# Side-chain replacements in a minibinder against the mercuric resistance operon regulatory protein

The target is the bacterial mercuric resistance operon regulatory protein.

Target sequence: MKTSGAEATLLKIGQVAAECGVSVDTLRYYERLGLVPKPVRTASGYRLYDRRILERLSFIKRAQSFGFTLEEIKQLLQLPTAEPRTCAEVLQVIEHKLDDLDRRYEEIKRLRRELAAYKAECERALAGRKSCPVIEDFLHPSSRAAKPRRGRKRE

Starting minibinder sequence: SPSPERARAIVAAIQRRLDLNDRDFRALSRDPDGRDIAYDIVDELGFDPADLAAIFAELEAEQ

Co-folded model of the target and the binder:
């Protein structure tokens, strides 16, 4: 048998892209960033990847869904999997991401609270048939640094 | 420079092609190899490469 098991287990870049639901451009970028191992090249220049790249790409996509950046993912991928101390290092990375997510959640809460305050101002303006201060604030943001002031009567 | 609407369309097209969030796109904008790939995408999609250059320059100025 001339066909080795290594060739039967190797994938072309288009097959990897199709199986993982990523573009070929994404794979080229990940290679340049060092997120995936360098492929073996055929005599004709085609990239061939070990099937283990599929597990790596699945890991990358899952980590991205949690909001990890590619740089953070690269740091995780560099940890030795066989060592007991790796779990402690992974825990630290997860804890830092949780803190980052908590901070971003608080920022979203603050923005939602601010918008709710604008909504209340609009409701009062409608009830009193006054000009809408929210539109004024949006149209002239350079004159305001924080939340809108009391509505003004327009002539 | 491109309009804010056109700039957003170009960035979104690159992000969609490369599956990048905003933080990863900013990282791409600082990486020479990443910029080269982004220019390839812009050229393929028929956008003006000068518009992408302006976008990168604006991001660098925001630092």
């Amino acid at each position: 048998m001339k066909t080795s098991g290594a060739e039967a287990t190797l994938l072309k870049i288009g097959q990897v892209a199709a199986e993982c639901g990523v573009s070929v451009d994404t794979l080229r970028y990940y290679e340049r960033l060092g997120l995936v191992p360098k492929p073996v090249r055929t005599a004709s220049g085609y990239r061939l990847y070990d099937r283990r790249i599929l597990e790596r790409l699945s890991f990358i996509k899952r980590a991205q869904s949690f909001g990890f950046t590619l740089e953070e993912i690269k740091q995780l991928l560099q940890l030795p999997t066989a060592e007991p101390r790796t779990c402690a290092e992974v825990l630290q990375v997860i804890e830092h991401k949780l803190d980052d997510l908590d901070r971003r959640y608080e920022e979203i809460k603050r923005l939602r609270r601010e918008l709710a305050a604008y909504k209340a101002e609009c409701e009062r303006a409608l009830a009193g048939r006054k000009s809408c201060p929210v539109i004024e604030d949006f149209l002239h943001p350079s004159s305001r640094a924080a939340k809108p002031r009391r509505g003004r009567k327009r002539e | 420079s491109p309009s804010p609407e056109r700039a957003r369309a170009i960035v979104a097209a690159i992000q969609r092609r490369l599956d990048l969030n905003d933080r990863d796109f900013r990282a791409l904008s600082r990486d020479p190899d990443g910029r080269d790939i982004a220019y390839d995408i812009v050229d393929e999609l028929g956008f003006d490469p000068a518009d992408l250059a302006a976008i990168f320059a604006e991001l660098e100025a925001e630092q």

None of these binders has been made or assayed, so every structure and outcome is a prediction.

(1) The first mutant combines p.Arg23Ala and p.Leu28Ile in the binder's second helix and underperforms the starting design in silico. Originally, binder Arg23 rests against target Thr69, near the similarly charged Lys97, and binder Leu28 lies against target Tyr29. The replacements remove most of one side chain and move the branch point of the other. The mutant cannot be placed reliably on the target, and the two effects cannot be separated. The starting design remains the incumbent, the best design so far.

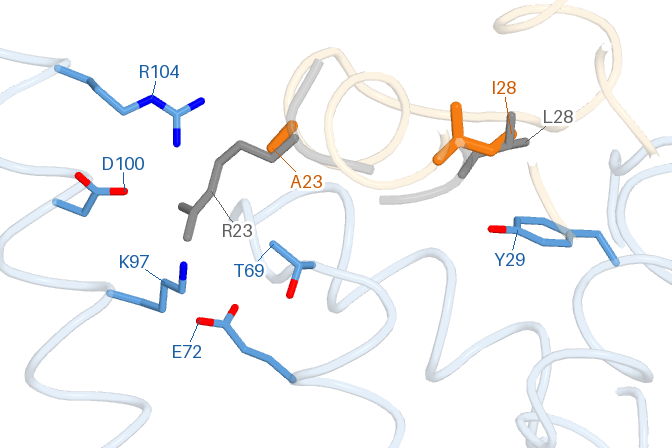
Replacements p.Arg23Ala and p.Leu28Ile near target Tyr29, Thr69 and Lys97, with old side chains in gray, new ones in orange and target residues in blue. In every panel, a dashed line is a polar contact in that particular model; the text counts only contacts that most of the models share.

(2) With p.Arg23Tyr and p.Asp24Trp, also in the second helix, the modelled interface deteriorates. The incumbent's Asp24 fits against target Thr69 and Leu70 and hydrogen-bonds to the backbone of Leu70. A tryptophan side chain cannot accept such a bond and needs far more room. That may be why no dependable binding arrangement emerges, although the tyrosine could also contribute.

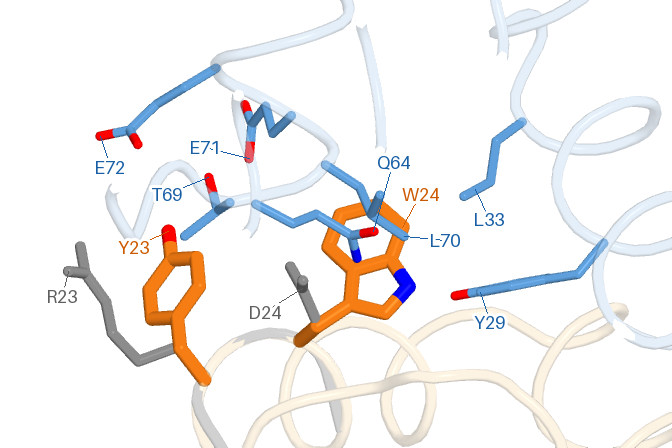
Replacements p.Arg23Tyr and p.Asp24Trp, superimposed on the earlier design's pose, with target Thr69, Leu70 and Glu72.

(3) The loop replacement p.Asp19Thr scores below the incumbent. Binder Asp19 is linked to target Gln64 by a backbone hydrogen bond, whereas the mutant's position on the target is uncertain. Threonine branches next to the main chain and may favor a different loop shape, so even a backbone contact could depend on the side chain.

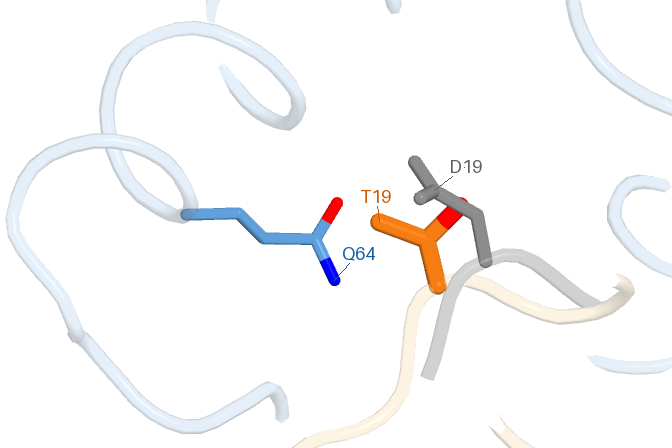
Replacement p.Asp19Thr beside target Gln64.

(4) In the third helix, p.Ile37Met underperforms in silico. The incumbent's Ile37 nestles against target Arg28, Tyr29 and Arg32. Methionine is also hydrophobic, but longer and more flexible, and this mutant yields no trustworthy complex. The contacts therefore do not explain the loss, which may reflect the surrounding sequence as much as methionine itself.

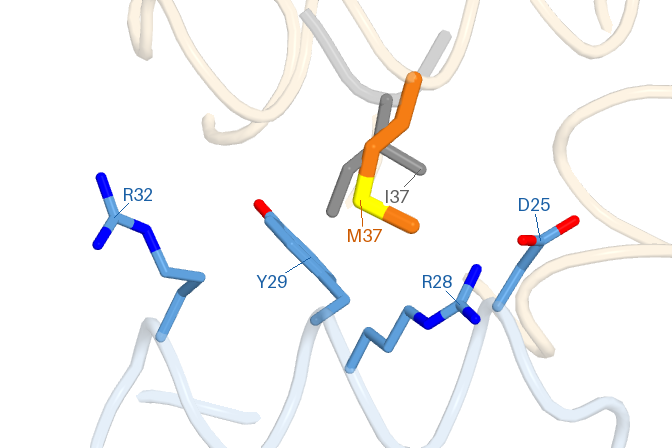
Replacement p.Ile37Met among target Asp25, Arg28, Tyr29 and Arg32.

(5) When p.Asp24His is made alone, the modelled interface deteriorates. Binder Asp24 normally meets target Thr69 and the backbone of Leu70, but with histidine the binder has no well-defined placement. A small carboxylate is a good partner for a backbone amide, and a larger, mostly neutral ring is probably a poor substitute, as the tryptophan mutant also suggests.

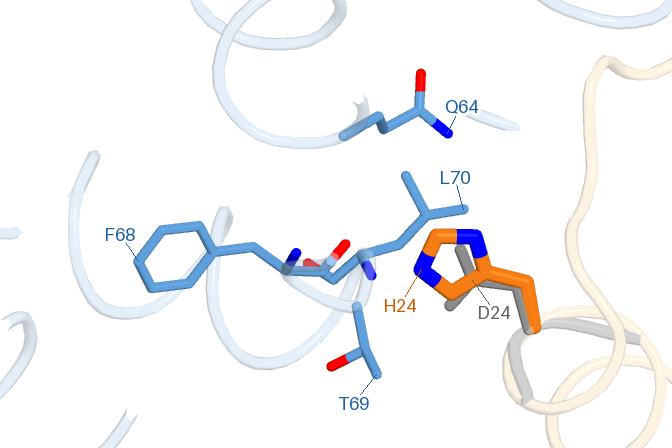
Replacement p.Asp24His, overlaid on the earlier design's pose, with target Gln64, Phe68, Thr69 and Leu70.

(6) The mutant carrying p.Leu18Tyr and p.Asp31Glu scores below the incumbent. Binder Leu18, in the first helix, leans on target Asp25, while binder Asp31, in a loop, only grazes target Tyr29 and Leu33. The mutant's own contacts cannot be read with confidence. A tyrosine ring may be too bulky for the leucine's place, but the longer acid cannot be ruled out as a cause.

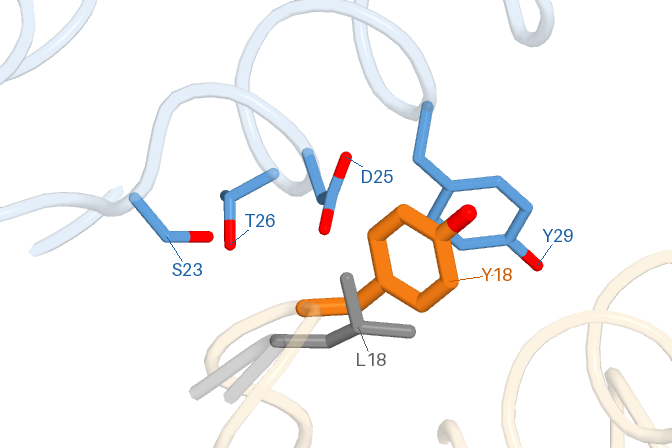
Replacement p.Leu18Tyr with target Ser23, Asp25, Thr26 and Tyr29.

(7) Shortening a second-helix side chain through p.Leu28Val gives a mutant that underperforms in silico. Binder Leu28 reaches target Tyr29, whereas the valine version finds no convincing position. Valine, like the isoleucine tried earlier, branches close to the backbone and suits a helix less well, so leucine's shape and helical preference may both matter.

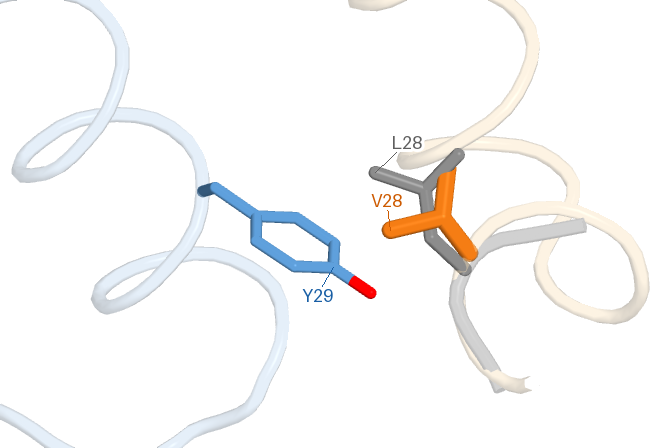
Replacement p.Leu28Val, superimposed on the earlier design's pose, beside target Tyr29.

(8) In the first helix, p.Arg17His outperforms the incumbent in silico. Both residues make backbone hydrogen bonds with target Ser23 and Thr26 and lie against Ser23 and Asp25. The difference is that arginine's salt bridge to target Asp25 becomes a hydrogen bond from histidine. A compact polar ring may satisfy this carboxylate with less flexibility to give up than a long charged chain. The mutant becomes the incumbent.

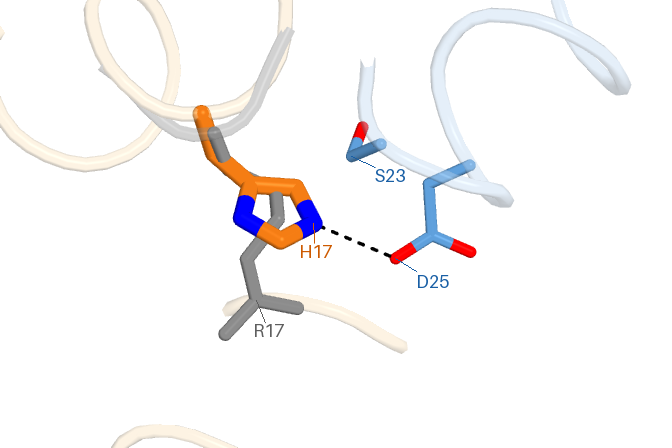
Replacement p.Arg17His beside target Ser23 and Asp25.

(9) With p.Ile41Leu in the third helix, the modelled interface deteriorates sharply. Binder Ile41 sits against target Asp25, and the leucine mutant has no credible bound arrangement. Because the two side chains are isomers, the loss suggests that shape matters here beyond size or hydrophobicity. Isoleucine is retained.

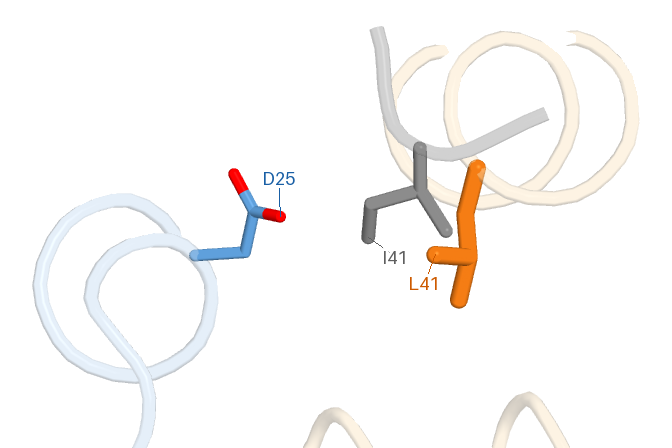
Replacement p.Ile41Leu next to target Asp25.

(10) The neighboring replacement p.Asp40Glu scores above the incumbent. Glutamate preserves the salt bridge that aspartate makes to target Arg28, although it also brings its negative charge near target Asp25. The extra methylene may allow a more comfortable approach to the arginine, outweighing that repulsion. Binder Glu40 is carried forward with His17.

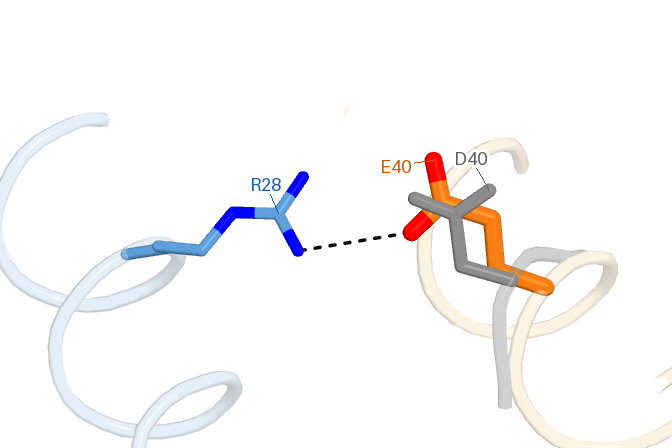
Replacement p.Asp40Glu with target Arg28.

(11) Back in the first helix, p.Leu18Val scores far below the incumbent. Binder Leu18 at this stage touches both Asp25 and Thr26 of the target, while valine reaches only Thr26. The shorter side chain probably leaves a gap over Asp25, and leucine stays.

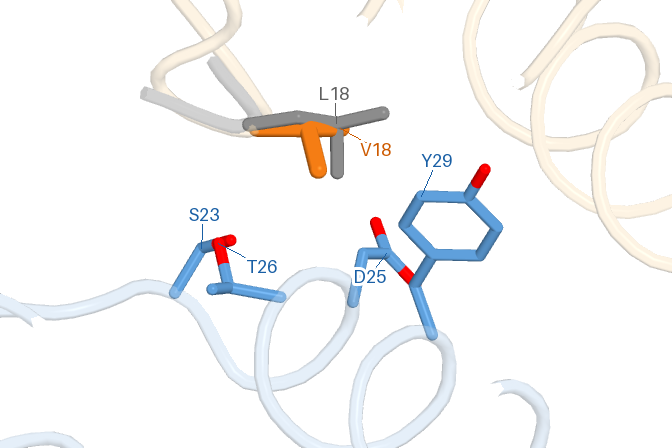
Replacement p.Leu18Val among target Ser23, Asp25, Thr26 and Tyr29.

(12) The loop mutant p.Leu20Ile underperforms in silico by a wide margin. Binder Leu20 brushes target Tyr29 and Leu70, and isoleucine keeps only the light contact with Leu70. A salt bridge also appears between binder Asp31 and target Arg32. These modest changes hardly explain so large a loss, though branching beside the backbone might strain the loop.

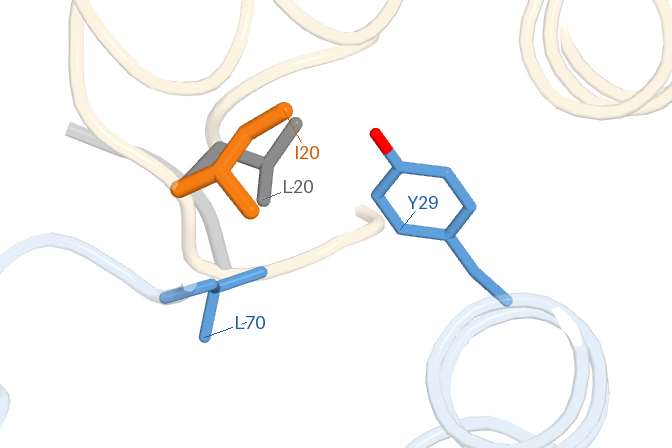
Replacement p.Leu20Ile with target Tyr29 and Leu70.

(13) When p.Asp33Glu and p.Ile37Met enter the third helix together, the modelled interface improves. Glutamate maintains aspartate's packing and salt bridge with target Arg32, and methionine meets target Tyr29 as isoleucine does in the incumbent. Elsewhere, binder Leu20 settles against target Tyr29, binder Glu40 is no longer close to target Asp25, and binder His17 loses its packing against target Ser23. A subtle shift across the interface may thus underlie the gain. Since p.Ile37Met alone underperforms in the starting design, its effect seems to depend on context, or the glutamate may compensate for it. Both replacements pass into the new incumbent.

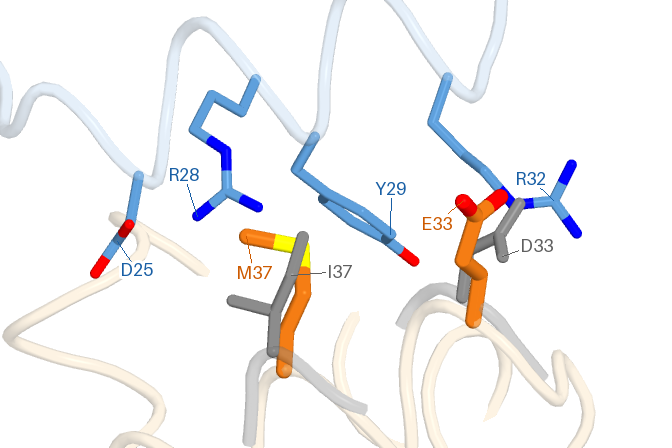
Replacements p.Asp33Glu and p.Ile37Met with target Asp25, Arg28, Tyr29 and Arg32.

(14) Combining p.Leu18Gln with p.Glu33Trp produces a mutant that scores far below the incumbent. Glutamine puts a polar amide where binder Leu18 rests on target Asp25, and tryptophan removes the charge that pairs binder Glu33 with target Arg32. Either change could account for the absence of a reliable complex, and neither is kept.

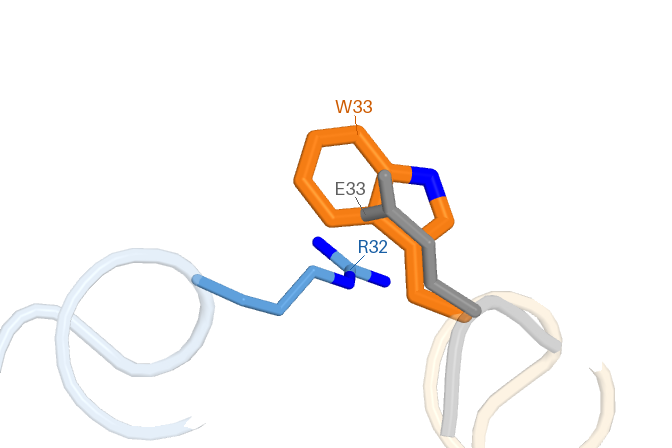
Replacement p.Glu33Trp, overlaid on the earlier design's pose, beside target Arg32.

(15) With p.His17Glu and p.Asn21Phe, the modelled interface deteriorates severely. Binder His17 hydrogen-bonds to target Asp25, while the binder's loop residue Asn21 merely skims target Gly67, Phe68 and Thr69. Where the mutant would sit is unclear. Repulsion between the new glutamate and target Asp25 is a plausible cause, but the large phenylalanine may also disturb the loop.

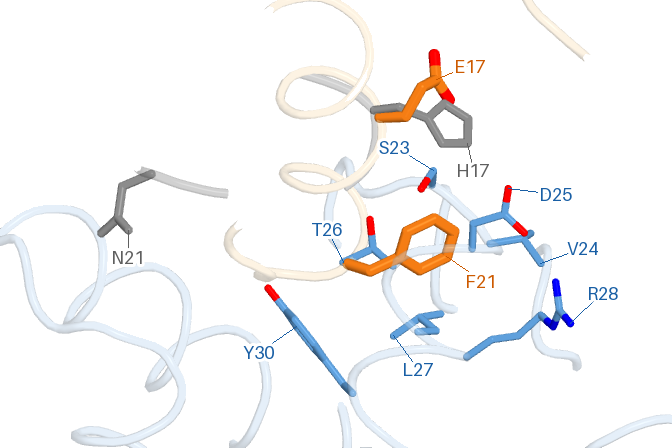
Replacements p.His17Glu and p.Asn21Phe, superimposed on the earlier design's pose, with target Ser23, Asp25, Thr26 and Arg28.

(16) The two loop replacements p.Asp19Glu and p.Asp31His together greatly underperform the incumbent in silico. Binder position 19 keeps its backbone hydrogen bond with target Gln64. At binder position 31, the incumbent's salt bridge to target Arg32 gives way to histidine resting against target Leu33. The lost charge pair is the most visible explanation, although the earlier threonine mutant shows that position 19 is sensitive too.

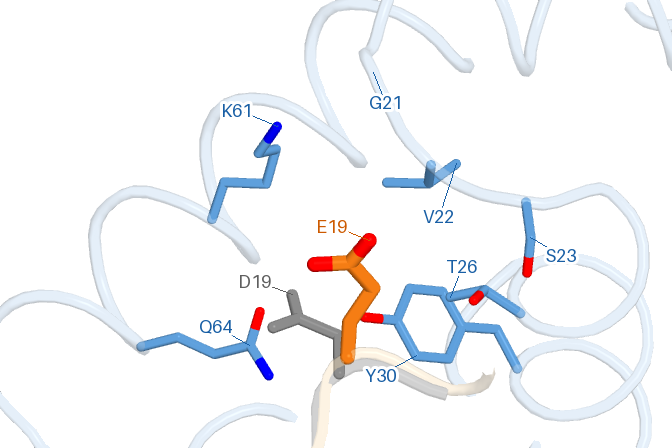
Replacement p.Asp19Glu with target Ser23, Thr26, Tyr30, Lys61 and Gln64.

(17) The mutant with p.Ile14Val in the first helix and p.Arg23Glu in the second scores above the incumbent. Neither residue at binder position 14 contacts the target consistently. Binder Glu23 still lies against target Thr69, but gives up arginine's salt bridges to target Glu72 and Asp100 and ends the like-charge encounter with target Lys97. Relief of that repulsion may outweigh the lost bridges, or valine may act through the binder's own fold. Both replacements are kept, with their contributions unresolved.

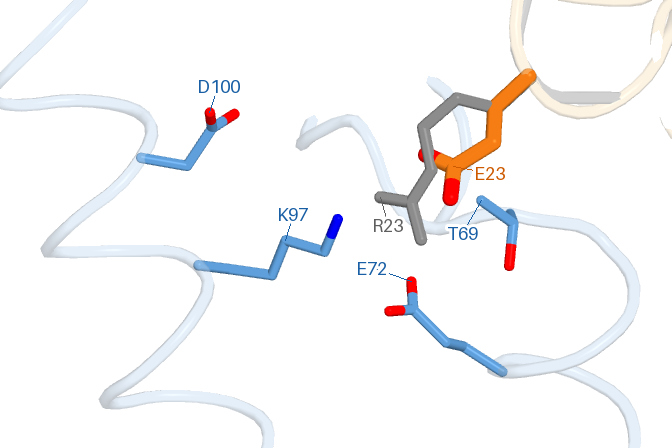
Replacement p.Arg23Glu among target Thr69, Glu72, Lys97 and Asp100.

This last mutant is the best design overall. It carries p.Ile14Val, p.Arg17His, p.Arg23Glu, p.Asp33Glu, p.Ile37Met and p.Asp40Glu, far outperforms the starting design in silico, and has a confidently predicted interface.

Final sequence: SPSPERARAIVAAVQRHLDLNDEDFRALSRDPEGRDMAYEIVDELGFDPADLAAIFAELEAEQ

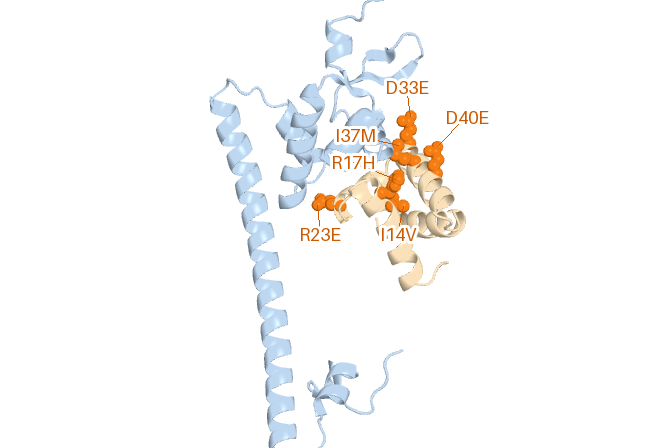
The whole final complex, with the target in pale blue, the binder in pale orange and the side chains that differ from the start as orange spheres.

Around target Ser23, Asp25 and Thr26, the predictions favor a compact hydrogen-bonding histidine at binder position 17, leucine at 18 and isoleucine at 41. Target Tyr29 takes hydrophobic partners, namely binder Leu20, Leu28 and Met37, although methionine is favored only in the company of other replacements. Two short binder acids are best preserved: Asp19, with its backbone bond to target Gln64, and Asp24, which engages the backbone of target Leu70.

The predictions also favor acids facing the target's arginines. Binder Asp31 and Glu33 pair with target Arg32, and glutamate is preferred at binder position 40, though its bridge to target Arg28 is not among the final model's contacts. Glutamate is also accommodated at binder position 23, against target Thr69. The changes to avoid, on this computed evidence, are rings at binder position 24, threonine at 19, and seemingly conservative exchanges among leucine, isoleucine and valine at 18, 20, 28 and 41. Placing an acid at 17 or removing one from 31 or 33 also looks unfavorable, with less certainty because each is seen only alongside another replacement.